Engineer: The target is a DUF1499 domain-containing protein from Microbacterium, possibly just one domain of it. Our binder is a 72-residue minibinder.

Target: MSSEARQSAEVPGSPQDVAAKVEQALLAEKCTITQRFPEALAVNFTTRKTMLSWELEGQIVVSPGAAGSRIDLVLNTHHNRPVALMDGAKNAKSAKKLMEKITASL

Starting binder: HNERNEEIAYRIRRIIRILMTIKNRTEDRVEEIFESGDDSAEARREVRILVPLYHRLDGILEFLLRILLALQ

Here is the predicted structure of the unmutated complex.
């Protein structure tokens, strides 16, 4: 069982415009950007710690897509924490919720 | 390797499905309260109940998943 969770979405707009809006959406969700890869339109980040969950490690890559752009999101259990059996399901739910909030903000 | 283990595993999977549903609804309700900004006494009391419930369900689910692995 893997802790990795992936989500993708096709959205209108150029990849550069979408990537900028995605970063704003991550900040609005109180994620912390840990590294930027501007030539790849990609960012690494951590999600906000809550009373229900620890921080997750994440990556988003924005690329050209059929509707204009494609957003690819990956979440993982933070590398400093052991992987639990429930992490696959928890991270999948978290990735789905985060992608929904990102796409709603565009 | 035996029919009892398969029957026990089937029953455990059903319990897991039910508890996952309850855990997800608990999480969604806590997040709904936080996103709405509701700071009433009723909302704070609800969070005080739901957060420990979430963590207890999470722990029970982890235990049940370990049992399923042992039955394989």
């Amino acid at each position: 069982m893997s802790s990795e969770a992936r989500q993708s979405a096709e959205v209108p707009g150029s990849p550069q415009d979408v990537a900028a809006k995605v970063e704003q959406a991550l900040l609005a969700e109180k994620c912390t950007i840990t590294q930027r890869f501007p030539e790849a339109l990609a960012v690494n980040f951590t999600t906000r710690k809550t009373m229900l969950s620890w921080e997750l490690e994440g990556q988003i890559v924005v690329s050209p897509g059929a509707a204009g752009s494609r957003i690819d999101l990956v979440l993982n259990t933070h590398h400093n924490r052991p992987v639990a059996l429930m992490d696959g399901a928890k991270n999948a739910k978290s990735a789905k919720k985060l992608m929904e909030k990102i796409t709603a903000s565009l | 390797h035996n029919e009892r283990n398969e029957e026990i595993a089937y029953r455990i999977r059903r319990i897991i499905r039910i508890l996952m549903t309850i855990k997800n609804r608990t999480e969604d309700r806590v997040e709904e309260i936080f996103e709405s900004g509701d700071d009433s006494a009723e909302a704070r009391r609800e969070v005080r109940i739901l957060v420990p419930l979430y963590h207890r369900l999470d722990g029970i689910l982890e235990f049940l998943l370990r049992i399923l692995l042992a039955l394989q």

What is the site like?

Analyst: The target offers greasy side chains at M51, L52, L85 and M86, mostly on loops, and helical lysines at K90, K93, K97 and K101. Two binder helices face them. Every structure and binding change here is a computational prediction, not an observation.

Engineer: How would E27M, E35P, H55Y and L61I together change engagement?

Analyst: They weaken predicted engagement, leaving no reliable pose. Originally, E27 and E35 pair with target K93 and K101, H55 hydrogen-bonds to the target's M51 backbone, and L61 touches target M86. Lost charges or a helix-disrupting proline could be responsible.

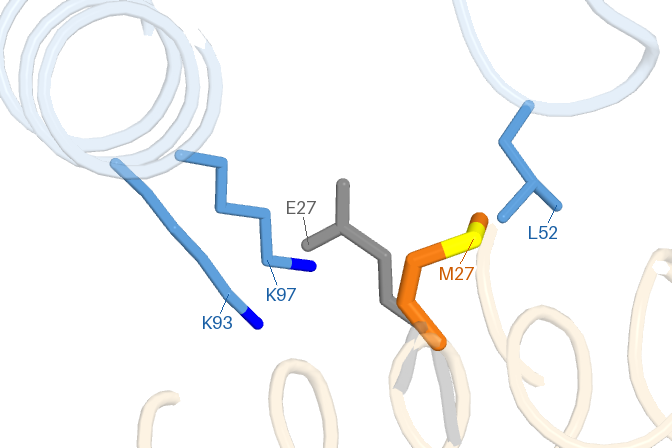
E27M overlaid on the earlier pose near target L52, K93 and K97, with the old side chain gray, the new orange and target residues blue. Dashes in these pictures mark polar contacts in a single prediction; some don't hold up in repeat predictions, and the text doesn't count them.

Engineer: Tighter or looser after K23Y?

Analyst: Much tighter, by prediction. On the first helix, K23 only grazes target M86 and K90, whereas tyrosine rests against them. A ring probably suits their hydrocarbon portions better than a positive charge beside lysine. Although binder H55 loses its contacts, this becomes the baseline, the design to beat.

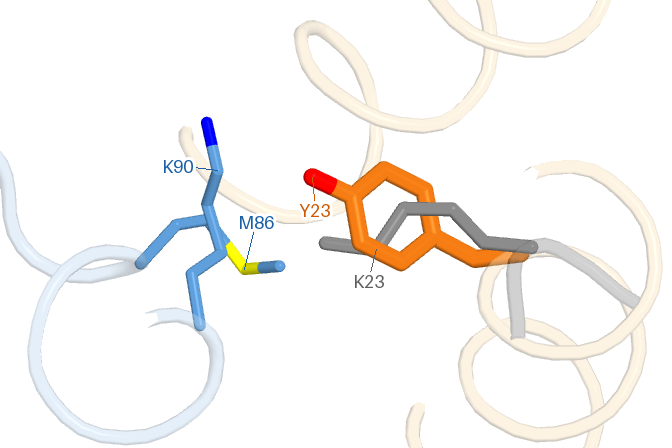
K23Y with target M86 and K90.

Engineer: Can F34V with D58Y out-bind the baseline?

Analyst: No, it ties in the model, so the baseline stays. The smaller valine hardly reaches target M51, while position 58, on the second helix, trades a salt bridge with target K90 for packing against target M86.

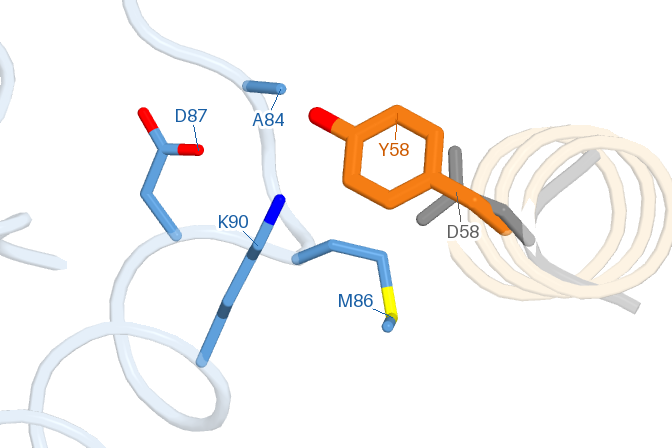
D58Y with target A84, M86, D87 and K90.

Engineer: Would Y23L, D28E, F34W and E62D be an improvement?

Analyst: No, a large predicted setback, with no trustworthy placement. The swaps remove the ring at 23 and alter D28's reach to target K93 and K97, F34's fit against target M51, and E62's hydrogen bonds to the target's L85 and M86 backbone. None can be blamed individually.

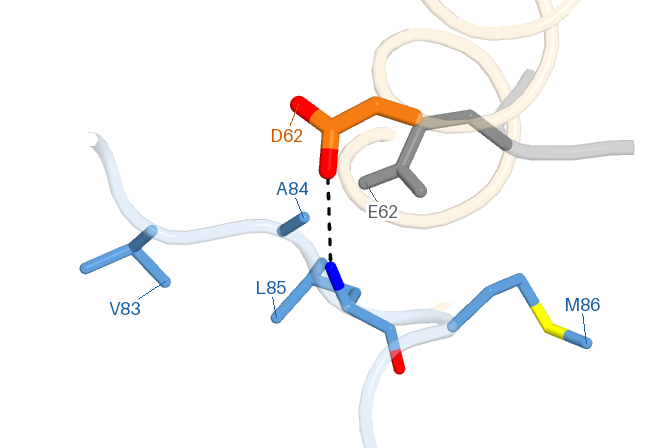
E62D with target V83, A84, L85 and M86.

Engineer: Is E27P with E62K a gain-of-binding variant?

Analyst: No, it loses predicted binding heavily, and its pose is uncertain. Proline removes E27's pairing with target K93 and may bend the helix. Lysine cannot accept hydrogen bonds from the target backbone as glutamate can.

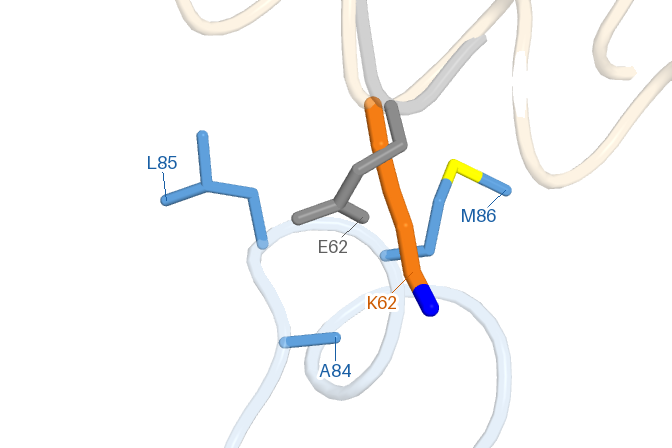
E62K overlaid on the earlier pose near target A84, L85 and M86.

Engineer: Do F34A, V51Y, D58N and E62P make it bind better?

Analyst: No, predicted binding is far worse. A34 and Y51 scarcely touch the target's M51 loop, N58 loses the bridge to target K90, and P62 touches target M86 without the backbone hydrogen bonds. New polar contacts elsewhere apparently cannot compensate.

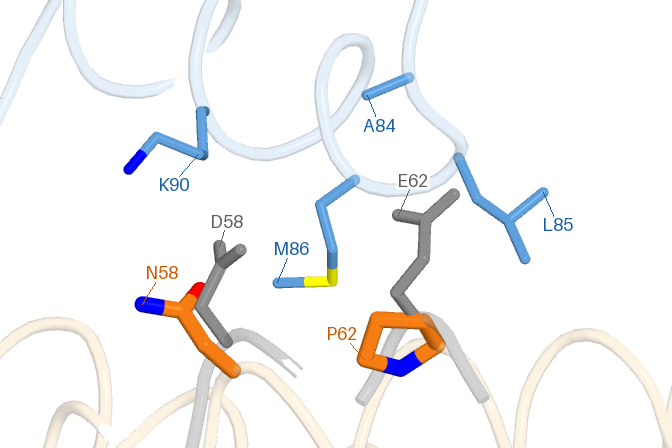
E62P and D58N with target A84, L85, M86 and K90.

Engineer: What do F34W, D58E, E62V and L65F do to engagement?

Analyst: They weaken it in the model. W34, E58 and F65 keep their predecessors' target partners, but valine at 62 cannot hydrogen-bond to the target's L85 and M86 backbone. That is a plausible cause, though not an isolated one.

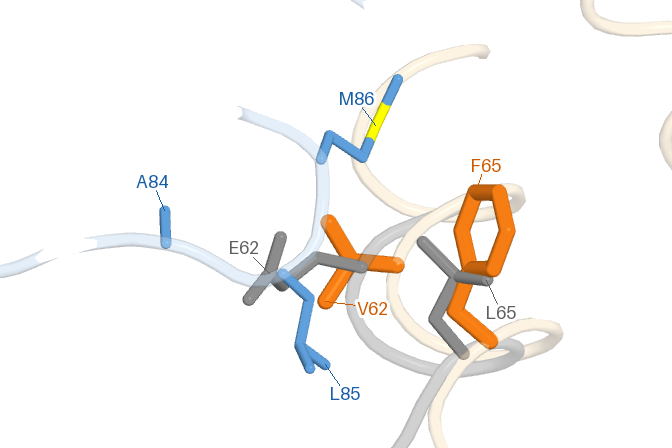
E62V and L65F with target A84, L85 and M86.

Engineer: Tighter or looser with D58Y alone?

Analyst: Neither, really, as computed. The ring lies against target M86 and K90, replacing the salt bridge to that lysine, which binder E27 picks up. It looks like an even trade, and the swap is not kept.

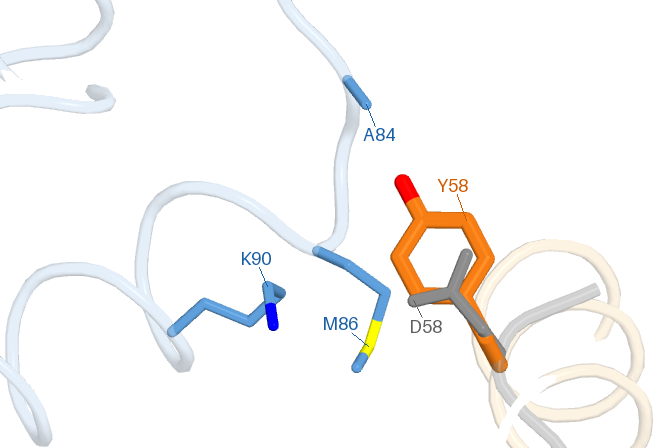
D58Y with target A84, M86 and K90.

Engineer: Can R4M plus D58Y beat the baseline?

Analyst: No, the prediction is a tie. Y58 packs as it does alone, and position 4, near the binder's start, has no lasting target contact with either side chain.

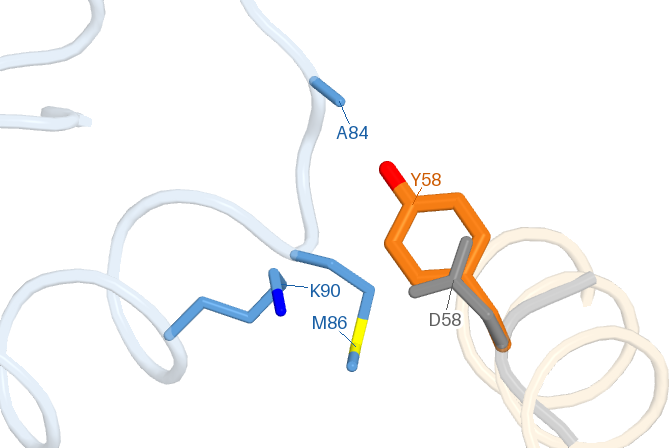
D58Y, in the R4M variant, with target A84, M86 and K90.

Engineer: Would V47I improve on the baseline?

Analyst: No, it is a lateral change in the model. The longer isoleucine settles against target M51, which valine only brushes, but that seems to add too little.

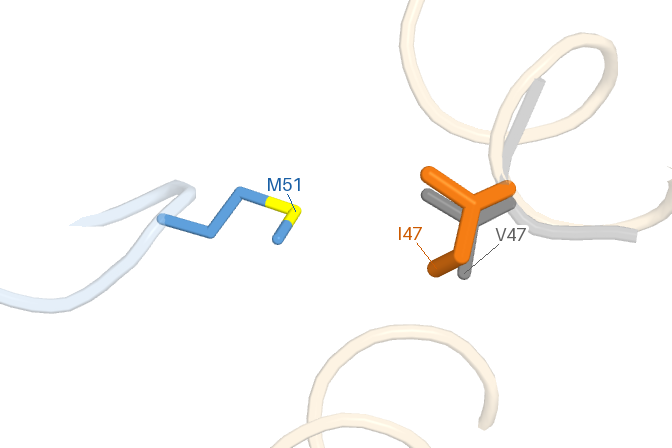
V47I with target M51.

Engineer: Does the M20E, E27L, F34W and E62K variant gain binding?

Analyst: No, predicted binding falls sharply, with no dependable pose. Charges replace M20 and reverse E62, both beside greasy target M86. E27's pairing with target K93 is removed, and the ring facing target M51 grows. Several swaps could contribute.

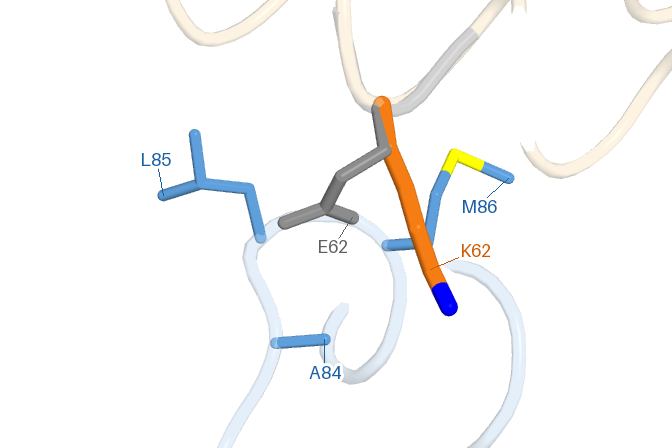
E62K overlaid on the earlier pose beside target A84, L85 and M86.

Engineer: Does binding go up with D28N, F34L, E35K and Y54W?

Analyst: No, it is predicted to drop. W54 keeps target L52 and adds target K90, but L34 nearly loses target M51. N28 and K35 give up the bridges to target K93, K97 and K101, which suggests those lysines prefer acidic partners.

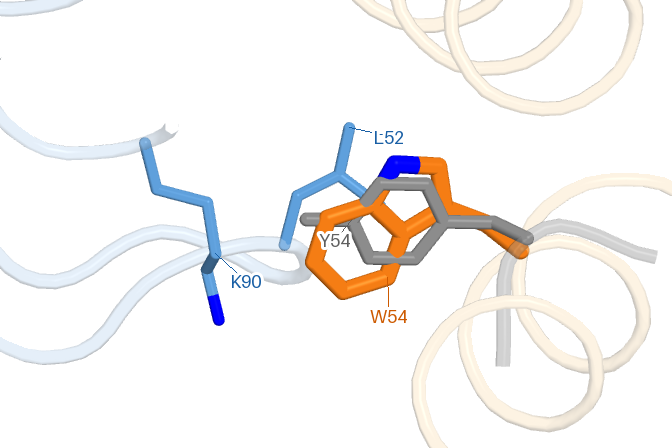
Y54W with target L52 and K90.

Engineer: How would I12V, D58Y, E62N and R66A change engagement?

Analyst: They strengthen predicted engagement and become the baseline. N62 keeps the hydrogen bonds to the target's L85 and M86 backbone, so a neutral amide can apparently do that job. Y58 trades the target K90 bridge for packing on target M86 and a hydrogen bond to target D87. A66 largely releases target L85, and position 12 remains out of contact. Binder H55 regains its contacts too. D58Y alone ties, so the gain seems to need at least one of the other swaps.

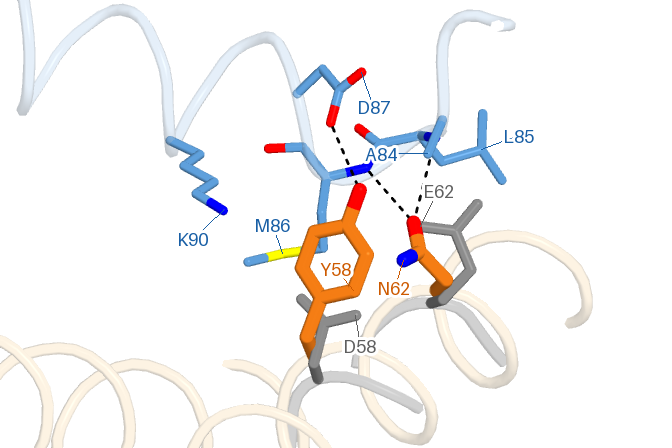
E62N and D58Y with target A84, L85, M86, D87 and K90.

Engineer: Tighter or looser after M20L and V30M?

Analyst: Looser, in the model. Position 20 shifts from target M86 to A89, while position 30 stays against target L52. Binder N24 and E35 also lose polar contacts with target K93 and K101. Flexible methionine may fit better at 20, but neither swap is isolated.

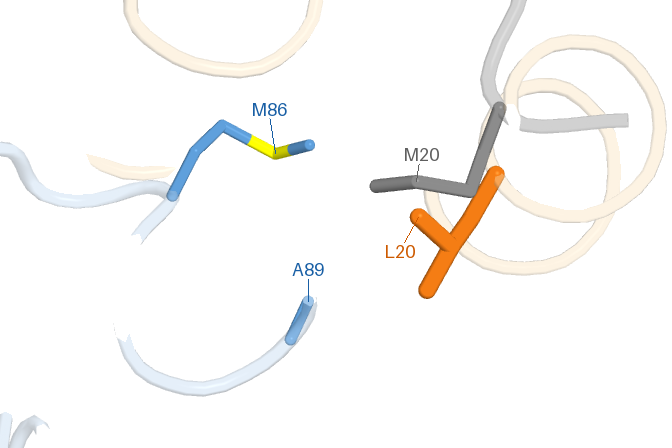
M20L with target M86 and A89.

Engineer: Can T21D out-bind the baseline?

Analyst: No, they are predicted to be level. Neither threonine nor aspartate holds a target contact there, so the added charge seems to have no partner.

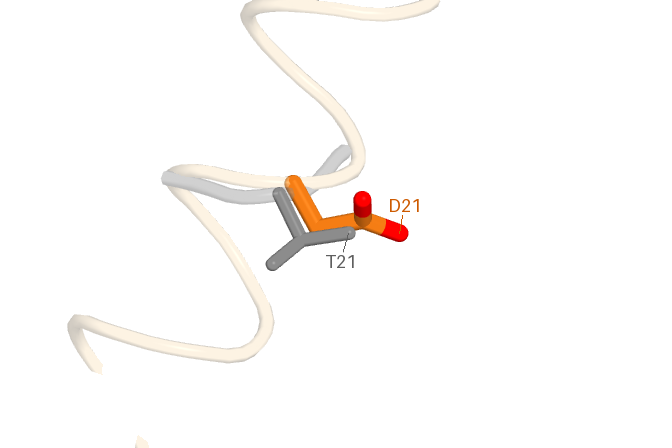
T21D, with no target residue close enough to draw.

Engineer: Would D28E with L69Y be an improvement?

Analyst: No, a predicted setback. Glutamate keeps the charge yet loses the bridges to target K93 and K97, suggesting that length matters too. Y69 only skims target L85, where leucine sits snugly.

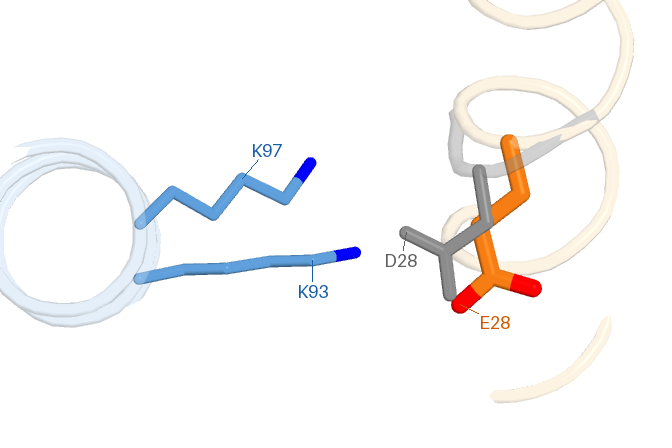
D28E with target K93 and K97.

Engineer: Is Y54D with L61W a gain-of-binding variant?

Analyst: No, the predicted loss is large, and no convincing pose emerges. Aspartate puts a charge where a ring covers target L52, and tryptophan may crowd the spot where leucine meets target M86.

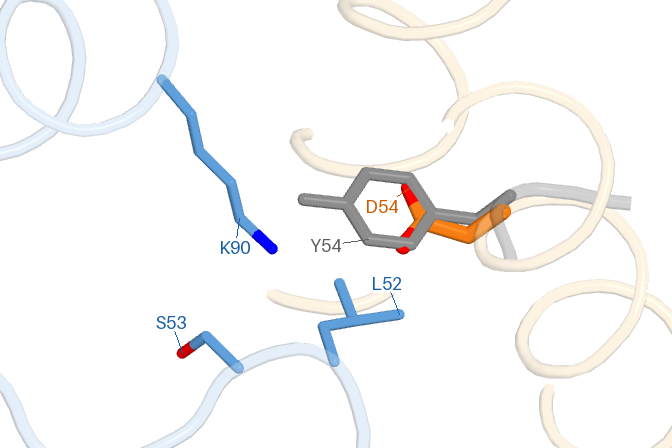
Y54D with target L52, S53 and K90.

Engineer: Do E27G and L50G make it bind better?

Analyst: Yes, predicted binding goes up, and this becomes the baseline. G27 gives up the bridge to target K93 and merely grazes target L52, while position 50 has no stable target contact before or after. Binder Y54 and Y58 now pack against target K90. Removing bulk may let the helices settle differently, but the contacts do not fully explain the gain.

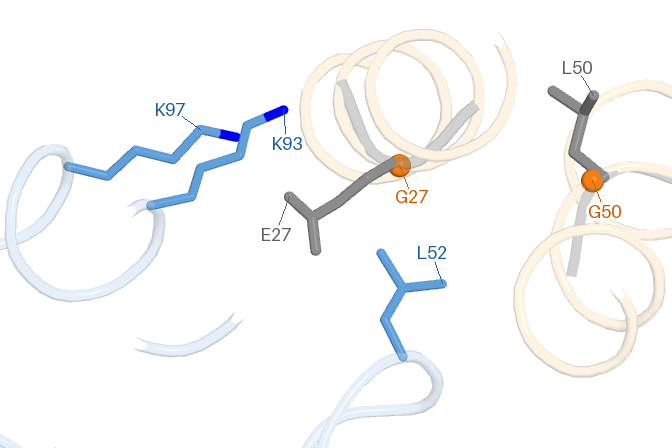
E27G and L50G with target L52, K93 and K97.

Engineer: How would D28L, E35D, A66K and L69F change engagement?

Analyst: They greatly weaken predicted engagement, leaving the pose unresolved. Leucine cannot replace D28's bridges to target K93 and K97, and the shorter D35 may miss target K101. The other swaps add bulk beside target L85.

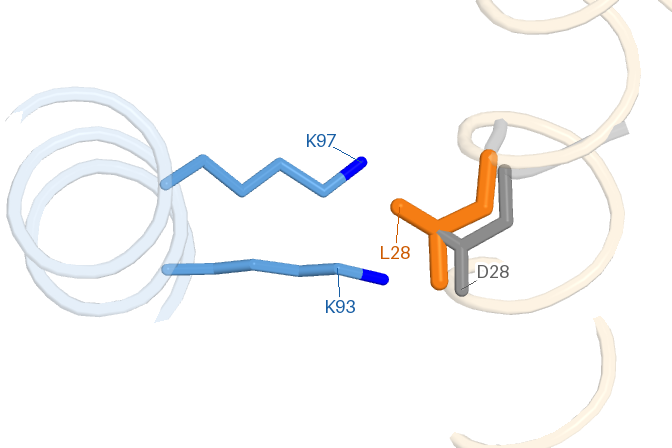
D28L overlaid on the earlier pose near target K93 and K97.

Engineer: Which design comes out best?

Analyst: The one carrying I12V, K23Y, E27G, L50G, D58Y, E62N and R66A. It is predicted to bind far better than the start, with a confidently modelled interface.

Final binder: HNERNEEIAYRVRRIIRILMTIYNRTGDRVEEIFESGDDSAEARREVRIGVPLYHRLYGILNFLLAILLALQ

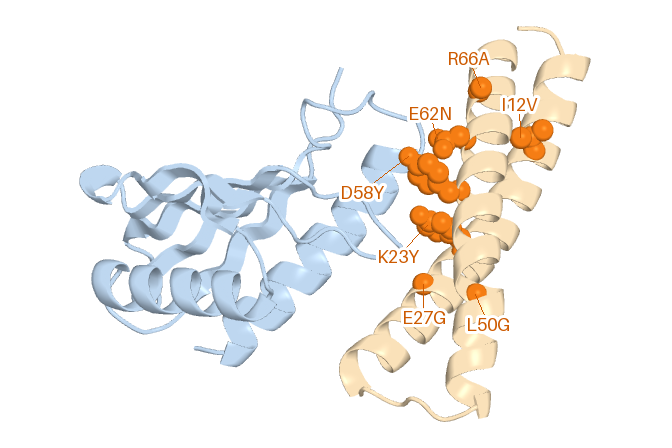
The final complex, with the target pale blue, the binder pale orange and side chains changed from the start as orange spheres.

Engineer: So what does this target want?

Analyst: The predictions favor nonpolar cover for its greasy patches. Binder M20, Y23, Y58, L61, L65 and L69 surround target L85 and M86, while V30, F34, V51, Y54 and H55 meet target M51 and L52. The tyrosine at 23 has the clearest individual support.

They also favor a hydrogen-bonding side chain at 62, asparagine or glutamate, against the target's L85 and M86 backbone. Binder D28, E31 and E35 supply acids for target K93, K97 and K101, helped by N24, while the acids at 27 and 58 are dispensable.

Mostly from combined swaps, they argue against helical prolines, replacing D28, charging the greasy contacts at 20 or 54, enlarging 61 or 69, and putting lysine, valine or the shorter aspartate at 62.